Q: How can a nanobody grip a site that mixes an exposed strand edge, hydrophobic side chains and a helix studded with glutamates? The target is a SpoIIAA-like protein from Hymenobacteraceae.

Target sequence: MSGQLLYSEWVRKPARAEYREAATIVAELLRGKDIAFWIQDTGKLGRVSEEELEFVIAELLPVAAASSLTRLARISTDETNMEKFRRLAGEAKAELNDSIQVRQFRTYREAVEWIEQRL

Starting nanobody: QVQLVESGGGLVQAGGSLRLSCAASESISSLKTVGWFRQAPGPEREFVATIISEVSMNYYRNSVKGRFTISRDNAKNTVYLQMNNMKPEDTAVYYCAAAEAVPLFGESAMDYWGQGTQVTVSS

Co-folded model of the target and the binder:
Amino acid sequence: MSGQLLYSEWVRKPARAEYREAATIVAELLRGKDIAFWIQDTGKLGRVSEEELEFVIAELLPVAAASSLTRLARISTDETNMEKFRRLAGEAKAELNDSIQVRQFRTYREAVEWIEQRL
Amino acid sequence: QVQLVESGGGLVQAGGSLRLSCAASESISSLKTVGWFRQAPGPEREFVATIISEVSMNYYRNSVKGRFTISRDNAKNTVYLQMNNMKPEDTAVYYCAAAEAVPLFGESAMDYWGQGTQVTVSS
């Protein structure tokens, strides 16, 4: 999987425990794999609380920044989730080396166009 | 040990559809990861799609996104791969695979493998 583009999606709105567990699983995946690019489709994630986003960012972003990941595109259609994520991830990135680009998009097309720039 | 048996392979015209099935000899709800790999002529099986049971997430090789859908039916103890809008480059032997641990996208991380089913897409 070295240098590969991975796509993931939620298949239904997760229960809170499932959402938190997914962050732990993704963190383990990043520690053990050579994934360079990742498109995460959160279209079915639904509205999440600030507490849940803080948990996920705390689990995931430091691991991603220390991994082989260079670009993470997050697809979201929920404006409130996007605003919360931008603020919380921005604060966390300010305390980490800026080795990974994390961006949000409303559509798969926008996400893949950004991911594939200069590939 | 868990035995996996694939079915549903065959010949299909480009743009057509096939549905692969993978029946497990034991409950797949106890397996953390189930998925599909494929091998065209070449040295490696490549990841196609995976379900991680605990978290309601599906993972795909990006080149099949939007065309292939992985699903499971716990009552039938079966994993499916619905393949739509098929292309000649999808021609391969498709393998069902499963593992007791998470996460798993590499072929070396899978505990159980089926025998494989040939899928051929003609142009």

A: It must satisfy backbone hydrogen bonds and cover nonpolar surface while accommodating nearby charges. All structures and outcomes here come from computational predictions, not measurements. Numbering is sequential along each chain, with no antibody scheme.

Q: Each candidate is compared with the working design, the best so far. What does M57->R in the binder's CDR2 do?

A: It brings a large predicted loss. Methionine rests against target W10, whereas the arginine variant cannot be placed reliably. A charge may be unwelcome at this nonpolar contact.

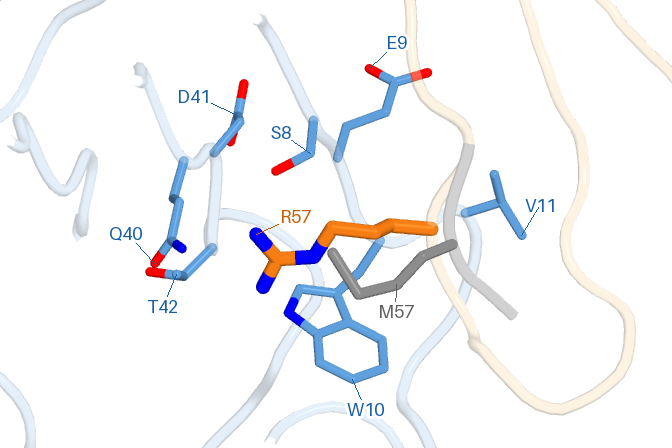
M57->R is overlaid on the earlier pose near target S8, E9 and W10, with the old side chain gray, the new one orange and target residues blue. In every panel, a dashed line is a polar contact in that particular model; the discussion ignores those that don't recur across predictions.

Q: And V55->A, in the same loop?

A: Computed binding is about the same, so valine stays. It touches target E21, A22 and I25, while alanine reaches only A22, suggesting that the extra contacts add little.

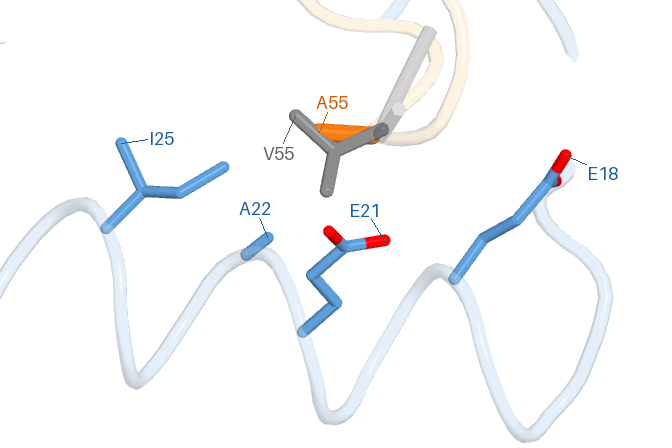
V55->A is shown with target E18, E21, A22 and I25.

Q: What about S56->R?

A: Computed binding goes down sharply. Serine hydrogen-bonds to target R12 and E18. Arginine keeps the backbone bond to target V11 and forms a salt bridge with E18, but brings its positive charge close to R12. Repulsion or bulk may outweigh the new pairing.

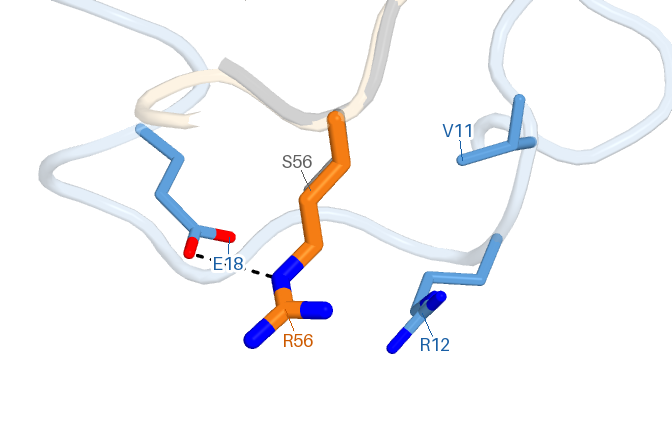
S56->R appears beside target V11, R12 and E18.

Q: How does E54->W fare, also in CDR2?

A: Predicted affinity is lower. Tryptophan replaces a like-charge encounter with target E21 with a hydrogen bond, and lies against E21 and I25. However, binder V55, V102 and P103 each lose a helix contact, so the large ring may disturb the fit.

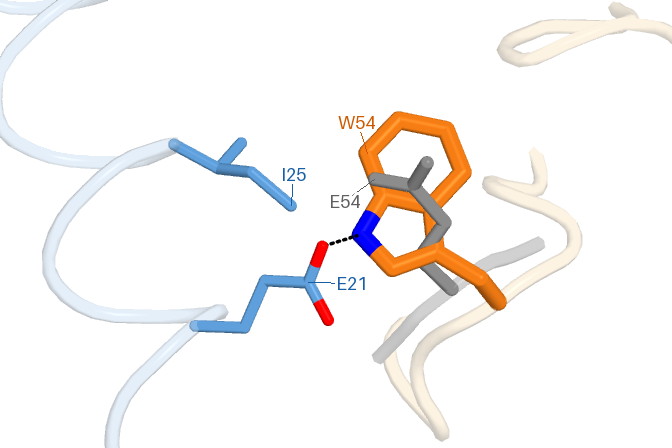
E54->W is drawn with target E21 and I25.

Q: And E54->S?

A: This is a predicted gain, and it enters the working design. Serine also hydrogen-bonds to target E21, probably relieving repulsion without adding bulk. Binder V55 and L104 pick up target E18 and E28 respectively, although binder V102 and P103 again lose their helix contacts.

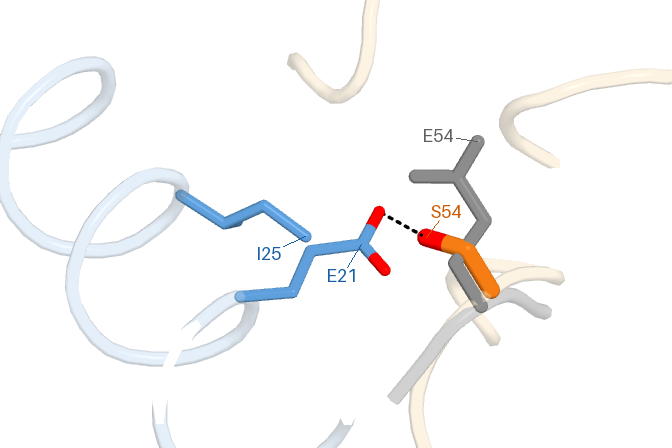
E54->S is shown near target E21 and I25.

Q: What happens with S56->P?

A: Computed binding goes up, and proline is carried forward. It gives up serine's hydrogen bonds to target R12 and E18 but nestles among W10, R12, P14 and E18, retaining the backbone bond to V11. Its compact ring plausibly fills this niche and steadies the loop.

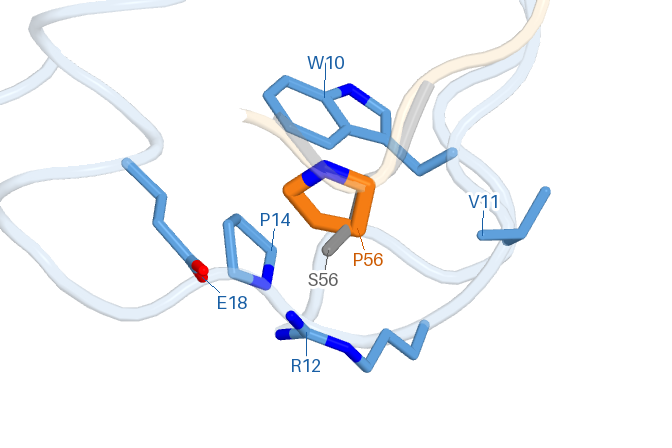
S56->P appears among target W10, V11, R12, P14 and E18.

Q: Suppose V55->P, N58->A and Y59->E in CDR2 come together with F105->N in CDR3?

A: That candidate is computed to be strongly unfavorable. Proline adds contact with target W10, but alanine loses target V11. Binder Y59 covers target L6, S8, L29 and W38, of which glutamate keeps only L6. Asparagine leaves phenylalanine's patch of target L6, L29 and I35. Lost hydrophobic coverage is a likely cause, though no single substitution can be blamed.

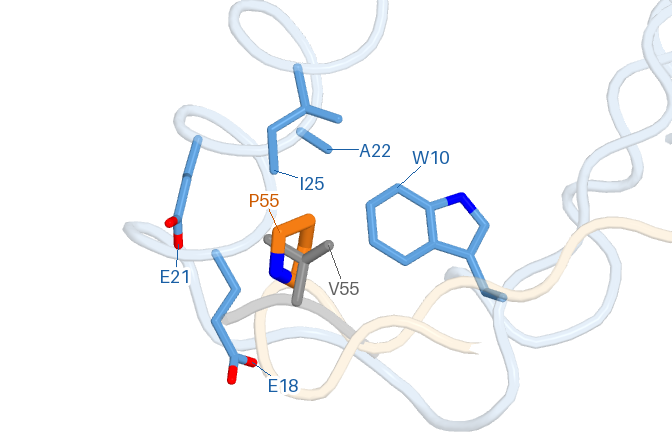
V55->P is drawn with target W10, E18, E21, A22 and I25.

Q: What does S54->R do?

A: Predicted affinity hardly moves, and serine stays. A salt bridge with target E21 replaces the hydrogen bond, perhaps only repaying the cost of desolvating and ordering a long side chain.

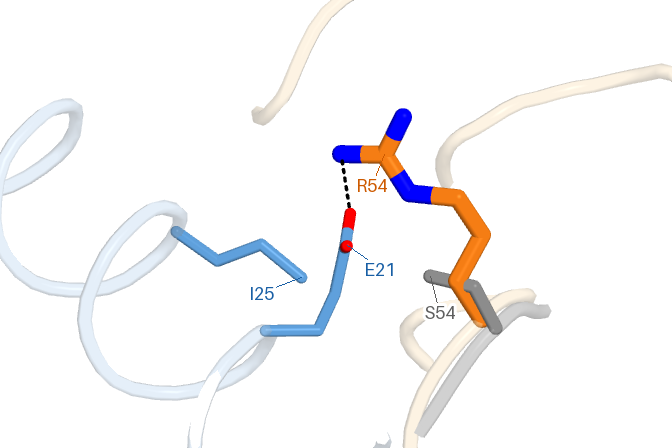
S54->R is shown beside target E21 and I25.

Q: And V55->M?

A: It is predicted to diminish binding. Valine now touches target E18, E21, A22 and I25, while methionine keeps only the latter pair. Since alanine is tolerated with fewer contacts, excess length seems the likelier problem.

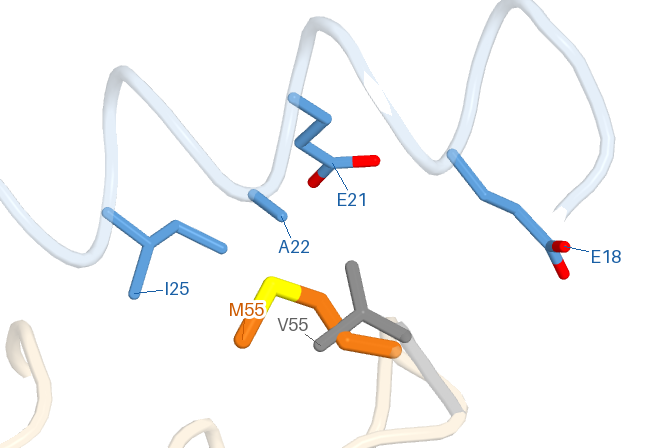
V55->M appears with target E18, E21, A22 and I25.

Q: How about P56->R?

A: The predicted loss is large. Proline's contacts with target W10 and P14 vanish, and arginine again pairs with target E18 while approaching the positive R12. This niche appears to suit a compact, uncharged residue.

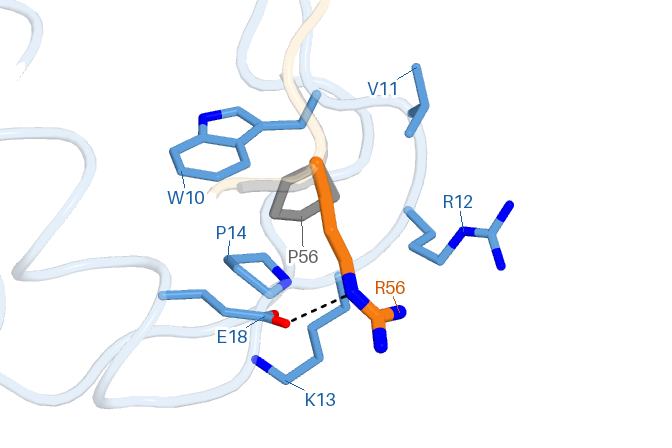
P56->R is drawn among target W10, R12, P14 and E18.

Q: What comes of F105->Y in CDR3?

A: Computed binding holds steady, so phenylalanine remains. Tyrosine keeps target L29 and I35 and hydrogen-bonds to D34, but loses L6, apparently an even trade.

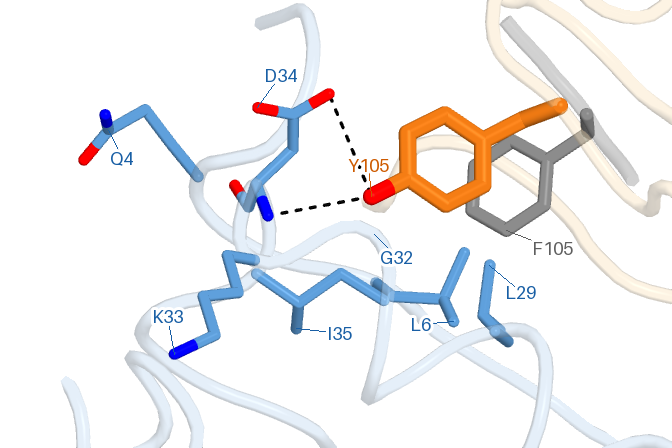
F105->Y is shown with target L6, L29, D34 and I35.

Q: What about S54->D and N58->R in CDR2, with L104->F and M110->Q in CDR3?

A: Together they are predicted to boost binding, and all join the working design. Aspartate loses serine's bond to target E21, which binder S53 takes over. Arginine, like asparagine, pairs with the backbone of target E9 and touches V11. Phenylalanine lies against target R31 and G32, whereas leucine only grazes L29. Binder position 110 makes no lasting contact either way, while binder I52 gains target I25 and L29. This candidate alone cannot assign the credit.

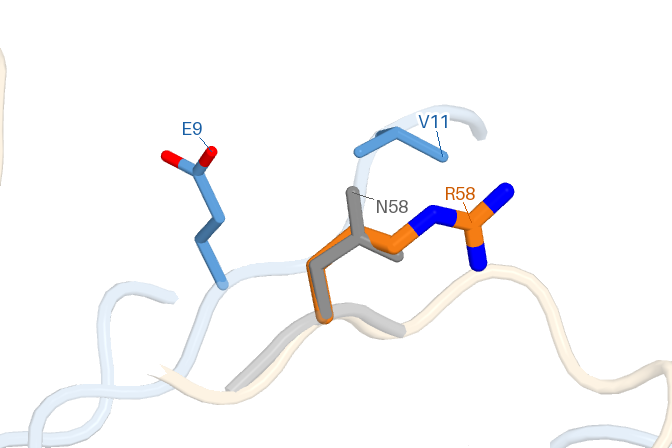
N58->R appears beside target E9 and V11.

Q: And I52->K and P56->M in CDR2, combined with P103->V and F105->G in CDR3?

A: Predicted affinity is far lower, and no dependable binding arrangement emerges. In the working design, I52 covers target I25 and L29, P56 and F105 occupy their niches, and P103 just brushes target L29. Adding charge and removing an aromatic ring could spoil that nonpolar face, but the individual effects cannot be separated.

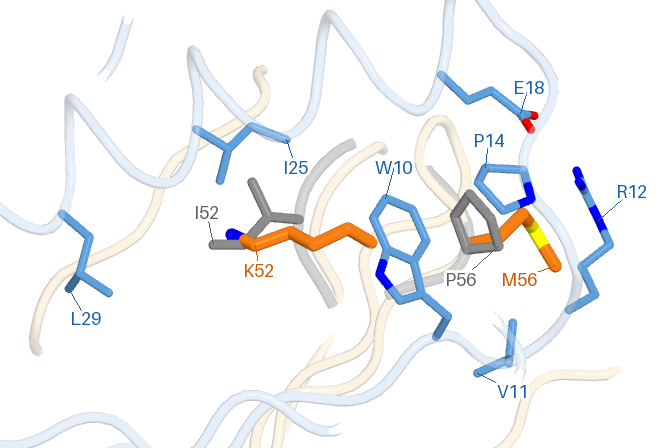
P56->M and I52->K are drawn with target W10, R12, P14, I25 and L29.

Q: What does F104->S do in CDR3?

A: It is computed to be roughly neutral, and phenylalanine stays. Serine gives up target R31 and G32 and merely skims L29, so the ring seems unnecessary for the earlier combined gain.

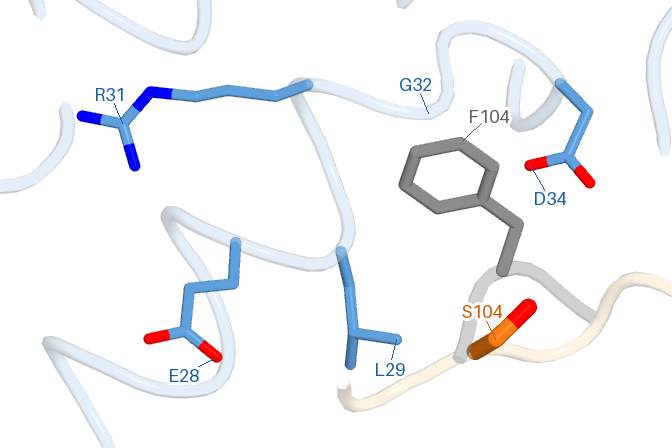
F104->S is shown near target L29, R31 and G32.

Q: And R58->T in CDR2?

A: Computed binding goes down, so arginine is kept. Both residues bond to the backbone of target E9 and touch V11, so their own contacts do not explain it. The cause may be indirect: binder F47 loses target L6, binder I52 loses target L29, and target E21 loses its bond to binder S53 and sits near the like-charged binder D54.

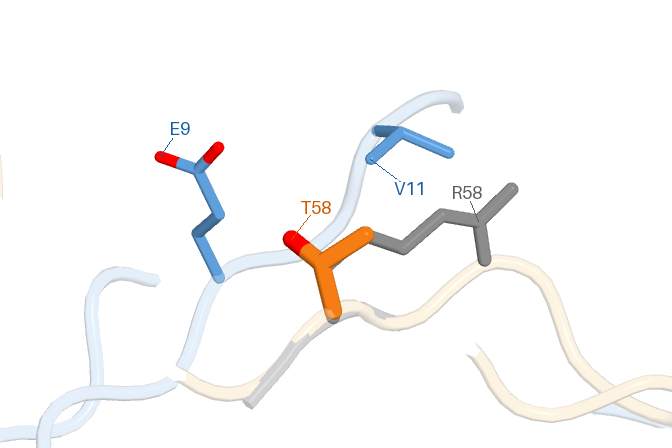
R58->T appears with target E9 and V11.

Q: How does M57->A fare?

A: There is essentially no predicted change, and methionine remains. Alanine loses target S8 but still touches W10. Given arginine's result here, nonpolar character may matter more than length.

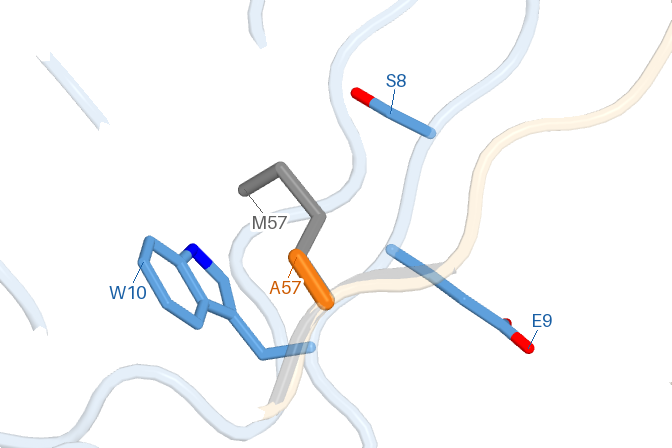
M57->A is drawn beside target S8, E9 and W10.

Q: What about F105->L?

A: Predicted affinity is similar, leaving the working design as it is. Leucine loses target I35 but still covers L6 and L29, suggesting that an aromatic ring is optional.

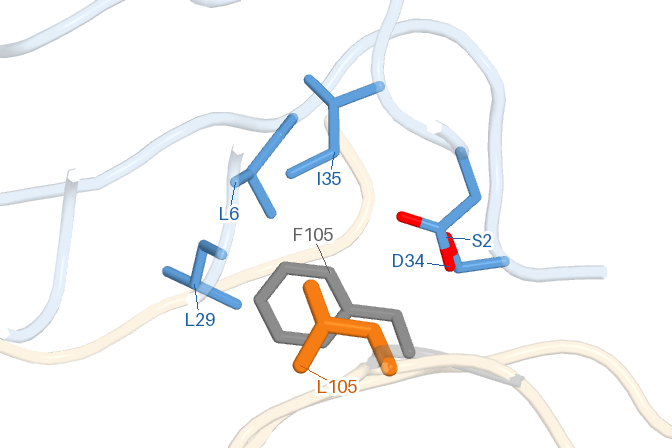
F105->L is shown with target L6, L29 and I35.

Q: Which design is best overall?

A: The one carrying E54->D, S56->P, N58->R, L104->F and M110->Q, a large predicted gain over the start, with a confidently modelled interface.

Its sequence: QVQLVESGGGLVQAGGSLRLSCAASESISSLKTVGWFRQAPGPEREFVATIISDVPMRYYRNSVKGRFTISRDNAKNTVYLQMNNMKPEDTAVYYCAAAEAVPFFGESAQDYWGQGTQVTVSS

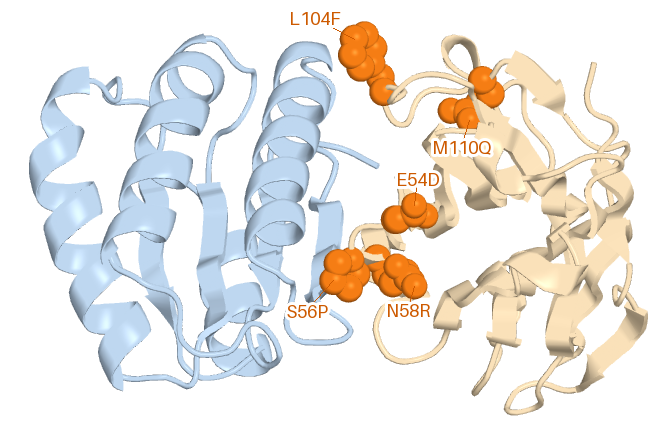
The whole final complex shows the target in pale blue and the binder in pale orange, with side chains that differ from the start as orange spheres.

Q: So what does this target want from a binder?

A: The predictions favor backbone pairing of binder positions 56, 58, 60 and 62 with target V11, E9, Y7 and L5. Alongside it, binder I52, Y59 and F105 cover the hydrophobic patch around target L6, I25 and L29, though the evidence against removing that cover comes only from combined substitutions.

On the binder, they favor proline at 56, a small nonpolar residue at 55, a nonpolar one at 57, arginine over threonine at 58, and leucine or an aromatic residue at 105. Position 104 is permissive. At 54, serine and arginine both suit target E21, and aspartate is accommodated in a design where binder S53 bonds to that glutamate instead. The binder residues to avoid are glutamate or tryptophan at 54, methionine at 55 and, above all, arginine at 56 or 57.